User: The target is an acylphosphatase from Actinomycetes: MSTVHVHVIVRGRVQGVGFRWFTQSAAESLGVAGTVRNCADGTVKAELEGPEEDVDSVVAMLHRGPGMSRVDGVETMPAAVTGMSGFRVTG
The starting antibody Fv, with each chain numbered sequentially, is: VH: DVHLQESGPGLVKPSQSLSLTCYVTGYSITSAGIWTWIRQFPGNKLEWMGYILGDIYDAYNPSLKNRISITRDTSKNQFFLKLNSVTAEDTASYYCAALMTQPGKKTAYWGQGTTLTVSS VL: QIVLTQSPAIMSASPGEKVTLTCSASSTVSSRKFYWYQQKPGSSPKLWIYSASNLASGVPARFSGSGSGTSYSLTISSLEAEDGASYFCHQFNVDQWTFGGGTKLEIK

Computed backbone of the complex, before any changes:
């Protein structure tokens, strides 16, 4: 079981709808480390690091998002594992 | 030791609601995990009913979507199944289960199951 | 909706034989999200193989799993009497979980 790190970009009506809290809760419940933030371009960006199966599950949940959101797309890009612990909202 | 145990009525009349409780010991339901209900029909077919993840994410079998809910009570370390408007086709053994990831492995814990009969 | 098909529903074999159980999917399933469960009469299912090929804790080394895409198998290299059980394949999708119909393995 390999550890992976992915950069994630979420597009749509995804700010001001509880998306960061949703992401933190999903990641913490699945034991995935990382960060999430709102971006000036209207996207939500996340870093997810953990067992590949669990990271994939968090990404799949981001495709639905919280009930008030509309998710138009989720992009992932692999990155080097950095040894993250815990999950934080950074902006 | 993580342990799950179902409790429920055993017998329910058609059109009534089924309510089941999963008692969890040895692990907090607020910790990492997917908290799930699965049933097994006569003839051994398994059917996923749904799961919850925290208070913010749920997923339900589309065939049950209009009559199922799964909830939790973190103060009691329990989670629940409610299935409305039952018919004889809901007769099955009902299991609660938890899927968990530990470093380097996956584990699944299942309760013993409880048989529900829907009959007049 | 993904359908998992296990055939035959019942299989018989003798101790010492190599046994292969198969599961086919109606469309591609990620091997990382493909599982096998063992269930003995009167007991709940137990996770047996996760992510197509990883043995769950306590599973004897004579078991192995393989496959990708739409075709998966569970192999017992030398059957033991205690291996008689029903075996279910399972795929995890965040919004939909699917089980195969099971294969009951009977020991001659």

Model: Every structure and binding outcome here is computed, not measured.

User: Should I expect leucine in place of heavy Ala32, histidine in place of heavy Thr101 and tyrosine in place of light Asp95 to change binding?

Model: Yes, for the worse, by prediction. Neither the start nor this variant docks convincingly, so contacts cannot explain it. The start remains the template.

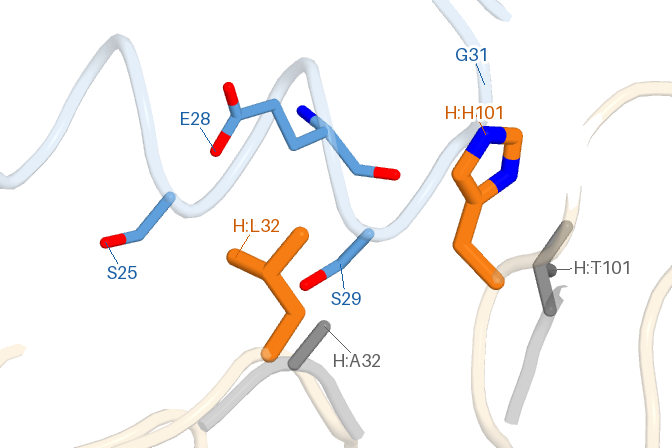
Heavy Leu32 and His101 near target Ser25 and Ser29, old binder overlaid on the new pose; old side chains are gray, new ones orange, target residues blue. Each close-up shows one of several predicted models, with close polar atoms joined by dashes; the text follows the consensus of the predictions, so the two can differ.

User: Is binding worse or better with proline in place of heavy Leu53?

Model: Worse, in the model. Proline could constrain CDR-H2, but with no reliable pose that is conjecture. Leucine stays.

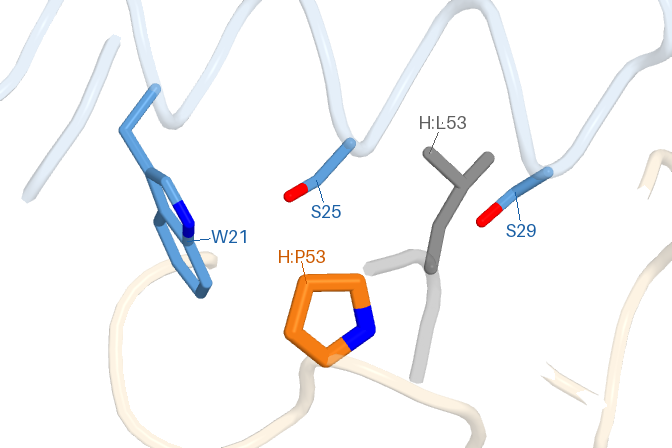
Heavy Pro53 near target Trp21, Ser25 and Ser29, old binder overlaid.

User: What do tyrosine in place of heavy Ile56, arginine in place of heavy Tyr57 and glutamine in place of light Ser51 do to the complex?

Model: They are predicted to weaken it. These CDR-H2 and CDR-L2 mutations leave the docking uncertain, and none is kept.

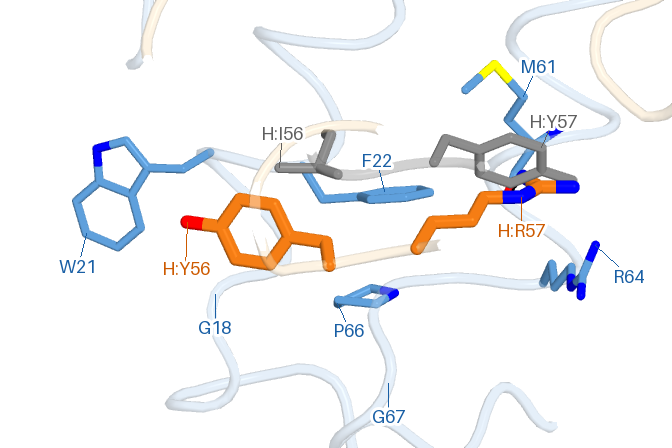
Heavy Tyr56 and Arg57 near target Phe22, Met61 and Arg64.

User: Characterise the effect of glycine in place of heavy Gln102 with isoleucine in place of light Arg32.

Model: Strongly favourable: predicted binding improves greatly, and a credible pose appears. Light Ile32, in CDR-L1, packs against target Glu52, while heavy Gly102 makes no consistent contact. Glycine may let CDR-H3 bend closer, but the two mutations cannot be credited separately. This becomes the template.

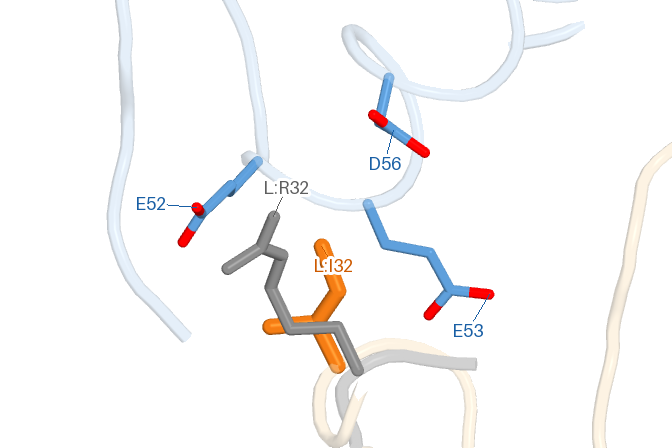
Light Ile32 near target Glu52, Glu53 and Asp56.

User: Summarise the consequence of asparagine in place of heavy Tyr57 with tyrosine in place of heavy Asp58.

Model: Greatly reduced predicted binding, and no dependable pose. In the template, which stays, Tyr57 lies against target Phe22, Met61 and Arg64, while Asp58 holds Arg64 by a salt bridge and a backbone hydrogen bond. Giving up the ring at 57 and the charge at 58 plausibly unseats CDR-H2.

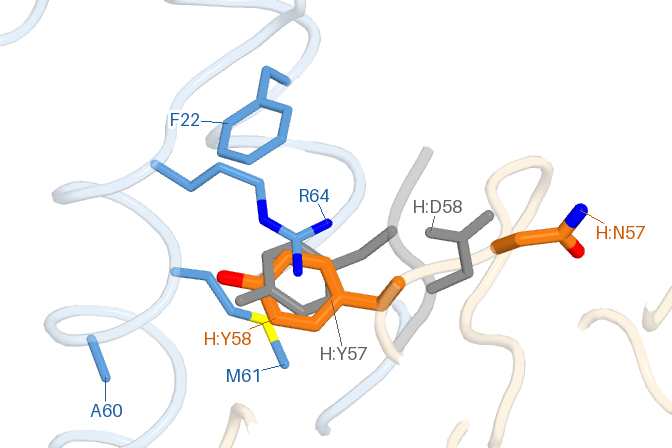
Heavy Asn57 and Tyr58 on the earlier pose, near target Phe22, Met61 and Arg64.

User: In the model, does leucine in place of heavy Gly104 tighten or loosen the complex?

Model: Neither; it is about unchanged. Glycine grazes target Met1, and leucine finds no lasting partner. Heavy Thr101 gains contact with target Leu30 but loses its hydrogen bond to Asp54, and the salt bridge from heavy Asp58 goes. These shifts may cancel, and the template stands.

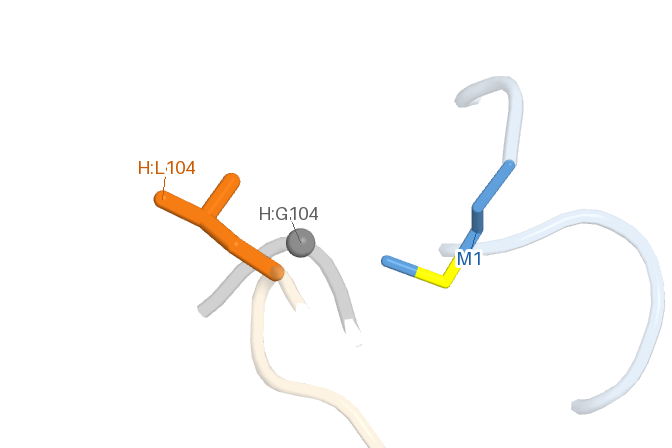
Heavy Leu104 near target Met1.

User: Should I expect asparagine in place of heavy Pro103 to leave binding intact, or change it?

Model: Expect a change for the better. Neither residue steadily touches the target, so the effect looks indirect, perhaps through a more flexible CDR-H3. Heavy Ala32 now packs against target Leu30, while heavy Lys106 stops packing against Glu53. The template takes Asn103.

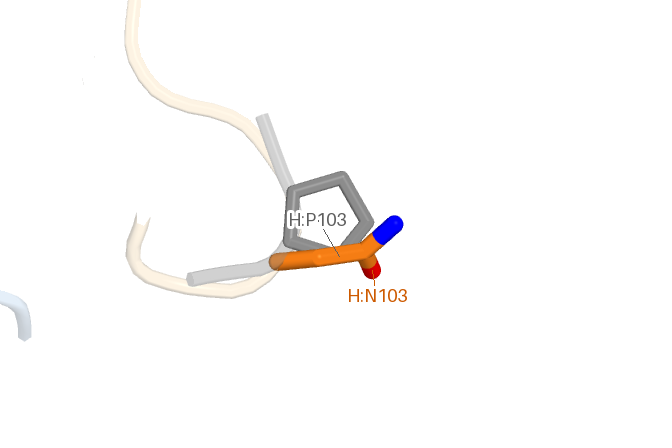
Heavy Asn103, with no target residue close enough to draw.

User: Is binding worse or better with isoleucine in place of light Val94?

Model: Far worse, as modelled. Both residues sit in CDR-L3 against target Ser57, Ala60 and Met61, but the bridge from heavy Asp58 to target Arg64 disappears. The extra carbon may crowd the helix, though the contacts hardly account for so large a drop. Valine stays.

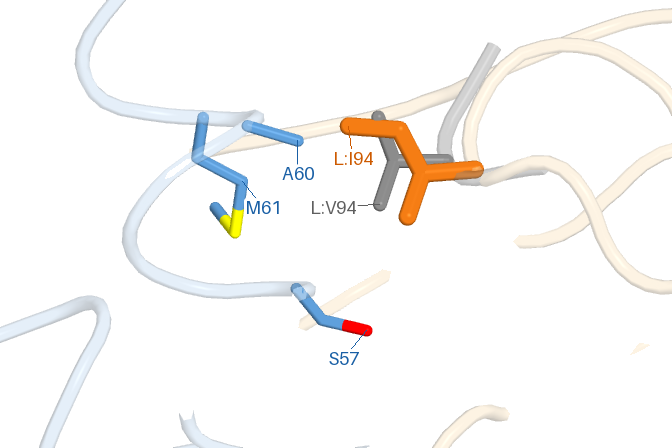
Light Ile94 near target Ser57, Ala60 and Met61.

User: What do asparagine in place of heavy Ser31, glycine in place of heavy Ala32 and leucine in place of heavy Gly104 do to the complex?

Model: They strengthen it, by prediction. Leu104 now rests against target Ser2 and Pro51. In CDR-H1, Asn31 makes no regular contact, and Gly32 only brushes target Ser29, where alanine packed against Leu30. Heavy Thr101 leaves target Pro51 and Asp54, instead packing against Leu30 and hydrogen-bonding to the backbones of Ser29 and Leu30. Leu104 alone was neutral on an earlier template, so its surroundings probably matter. All three mutations carry forward.

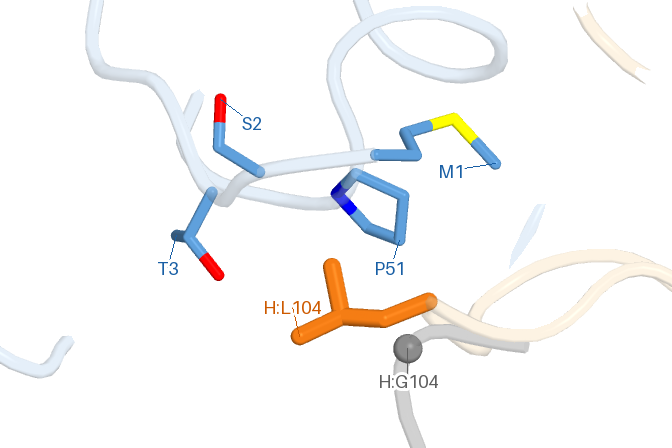
Heavy Leu104 near target Met1, Ser2, Thr3 and Pro51.

User: Characterise the effect of isoleucine in place of heavy Leu53.

Model: Neutral: predicted binding barely moves. Isoleucine keeps leucine's hydrophobic contacts with target Leu30 and Met61, which may be what counts, although it loses Ser29. The template keeps leucine.

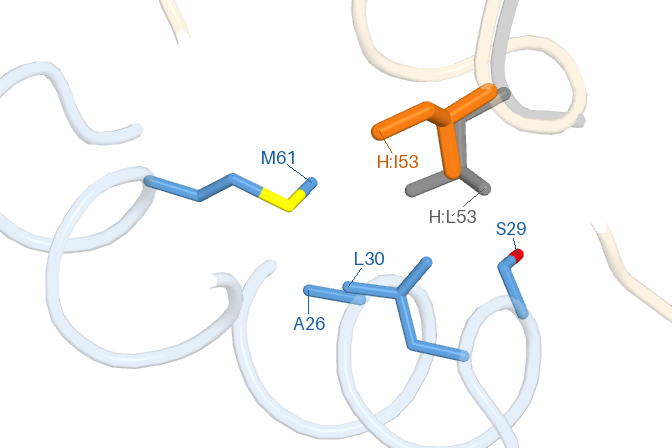
Heavy Ile53 near target Ser29, Leu30 and Met61.

User: Summarise the consequence of tryptophan in place of heavy Tyr57.

Model: Essentially unaltered predicted binding. The larger ring still covers target Phe22, Met61 and Arg64. Tyrosine's hydrogen bond to Arg64 goes, as do both bonds from heavy Asp58, while light Phe92 gains contact with target Glu53. Those bonds to Arg64 thus seem dispensable here. Tyrosine stays.

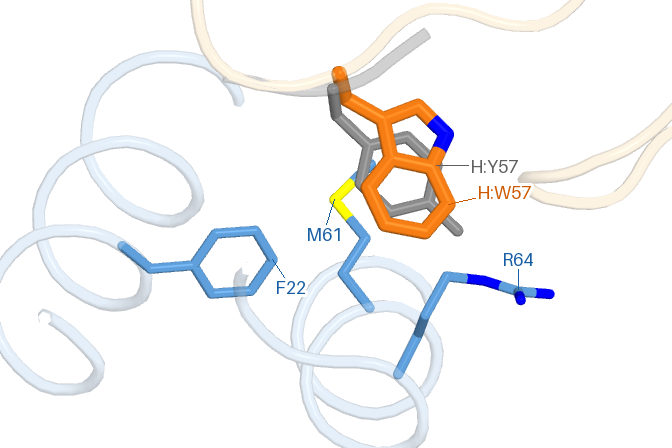
Heavy Trp57 near target Phe22, Met61 and Arg64.

User: In the model, does isoleucine in place of light Val29 tighten or loosen the complex?

Model: Neither, to any notable degree. This CDR-L1 position has no steady hold on the target with either side chain, so the template is unchanged.

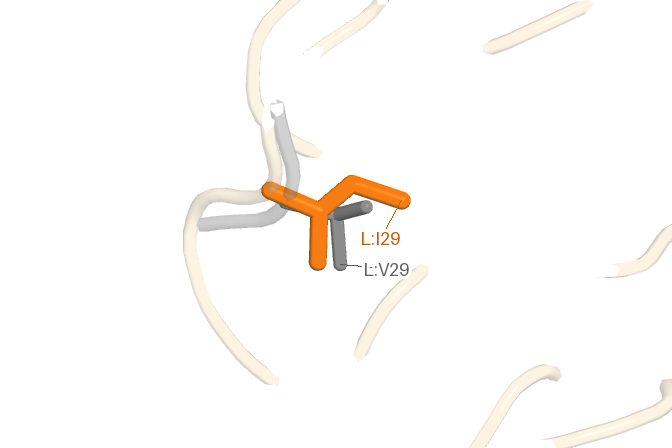
Light Ile29, with no target residue close enough to draw.

User: Should I expect glycine in place of light Lys33 to change binding?

Model: Yes, the prediction is much worse. Lysine forms a salt bridge with target Asp56, hydrogen-bonds to Ser57 and the Glu53 backbone, and packs along both acidic residues. Glycine offers none of this; the antibody docks differently, with Gly33 just skimming target Pro78. Lys33 looks like an anchor, and it stays.

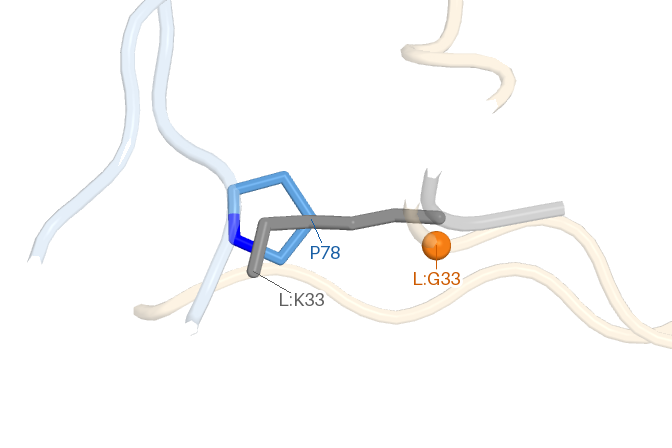
Light Gly33 near target Pro78, old binder overlaid.

User: Is binding worse or better with arginine in place of light Lys33 and glutamate in place of light Asp95?

Model: Much worse, by prediction, with no trustworthy pose. Both charges survive, but both side chains grow. Lys33's network and Asp95's salt bridge to target Arg64 may need a precise reach, though either mutation could be responsible. Neither is kept.

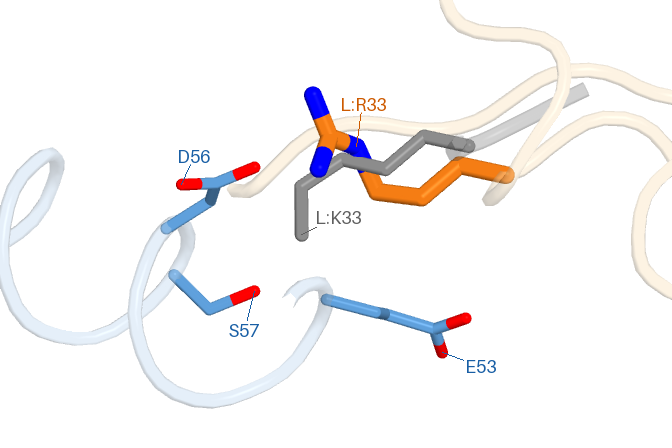
Light Arg33 near target Glu53, Asp56 and Ser57.

User: What do alanine in place of heavy Asp58, glutamate in place of light Ile32 and isoleucine in place of light Ser51 do to the complex?

Model: They sharply weaken it in the model, leaving the pose unresolved. Ala58 cannot pair with target Arg64, Glu32 would put a negative charge beside target Glu52, and Ile51 adds bulk where serine lightly touches target Met1 and Glu53. Any of these could contribute, and the template stands.

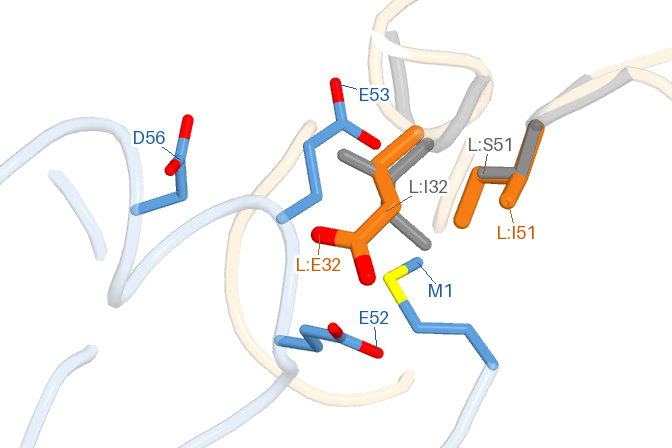
Light Glu32 and Ile51 on the earlier pose, near target Met1, Glu52 and Glu53.

User: Characterise the effect of phenylalanine in place of heavy Tyr57, lysine in place of heavy Leu104 and alanine in place of light Ser51.

Model: Very unfavourable: predicted binding falls steeply. Phe57 keeps its packing but loses the hydrogen bond to target Arg64, as tryptophan did harmlessly. Ala51 still grazes target Met1. Lys104 leaves target Ser2 and Pro51, and heavy Thr101 lets go of Ser29 and Leu30. A displaced CDR-H3 is a plausible cause, though no mutation is isolated. All are dropped.

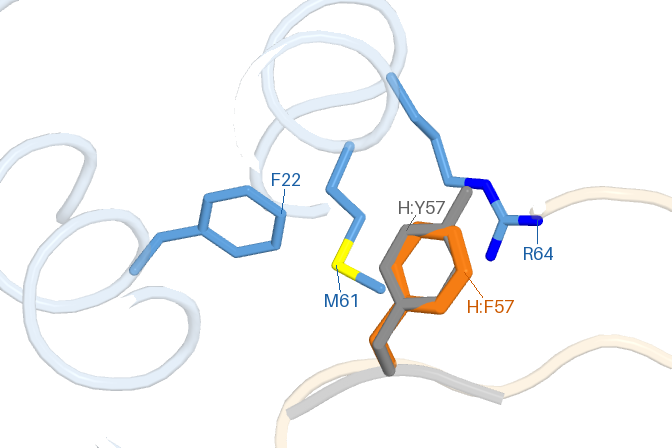
Heavy Phe57 near target Phe22, Met61 and Arg64.

User: Summarise the consequence of isoleucine in place of heavy Leu53, glutamine in place of heavy Gly102 and lysine in place of light Ile32.

Model: Heavily reduced predicted binding, despite a new salt bridge from Lys32 to target Glu52. In this template Gly102's backbone hydrogen-bonds to target Leu30 and Asp54. Glutamine loses both bonds, and heavy Thr101 again releases Ser29 and Leu30. Ile53 alone was neutral, so I suspect Gln102, without excluding Lys32. The template stays.

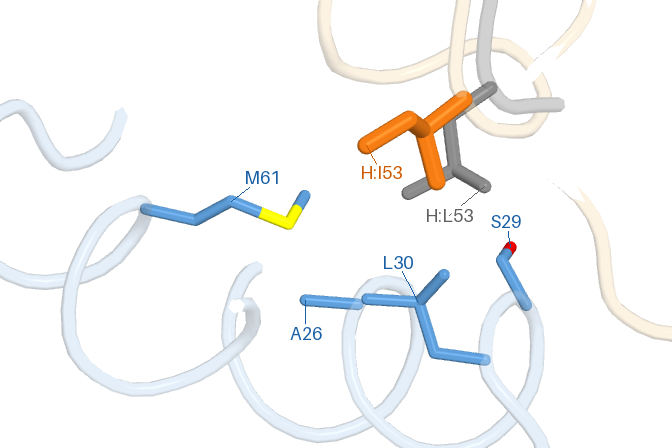
Heavy Ile53 near target Ser29, Leu30 and Met61.

User: In the model, does proline in place of heavy Tyr57 tighten or loosen the complex?

Model: It loosens it greatly, and no clear pose remains. Proline removes the aromatic cover over target Phe22, Met61 and Arg64, and may also distort CDR-H2. Tyrosine is retained.

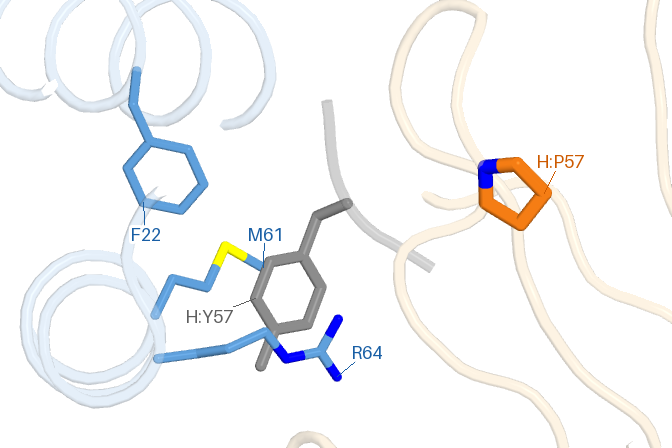
Heavy Pro57 on the earlier pose, near target Phe22, Met61 and Arg64.

User: Which design comes out best, and what does this target want?

Model: The best carries heavy Asn31, Gly32, Gly102, Asn103 and Leu104 with light Ile32, and is predicted to bind far better than the start: VH: DVHLQESGPGLVKPSQSLSLTCYVTGYSITNGGIWTWIRQFPGNKLEWMGYILGDIYDAYNPSLKNRISITRDTSKNQFFLKLNSVTAEDTASYYCAALMTGNLKKTAYWGQGTTLTVSS VL: QIVLTQSPAIMSASPGEKVTLTCSASSTVSSIKFYWYQQKPGSSPKLWIYSASNLASGVPARFSGSGSGTSYSLTISSLEAEDGASYFCHQFNVDQWTFGGGTKLEIK

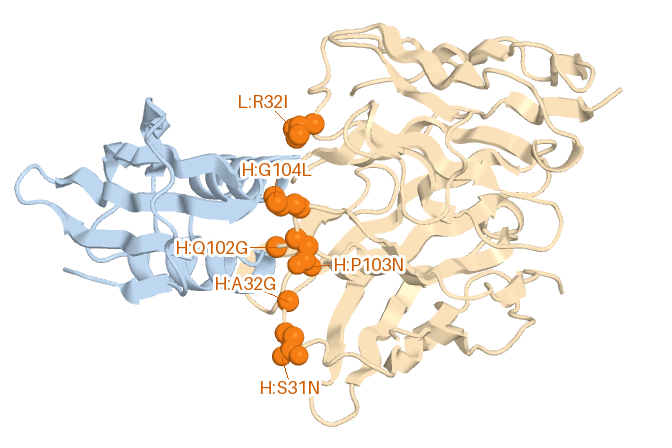
The final complex, target pale blue and binder pale orange, with side chains that differ from the start as orange spheres.

The predictions favour an aromatic ring at heavy 57 over target Phe22, Met61 and Arg64, leucine or isoleucine at heavy 53 against Leu30 and Met61, and compact valine at light 94. They favour matched charges too: light Lys33 and heavy Lys106 at the acidic stretch of target Glu53, Asp54 and Asp56, and aspartates at heavy 58 and light 95 facing Arg64. In CDR-H3, they prefer Thr101 and Gly102 bonded to the target backbone around Leu30, with Leu104 against Pro51.

They argue against stripping light Lys33, enlarging light Val94 or putting proline at heavy 57. On the weaker evidence of combined mutations, they also discourage lengthening the charged light-chain anchors, glutamine at heavy 102, lysine at heavy 104 and an acid beside target Glu52.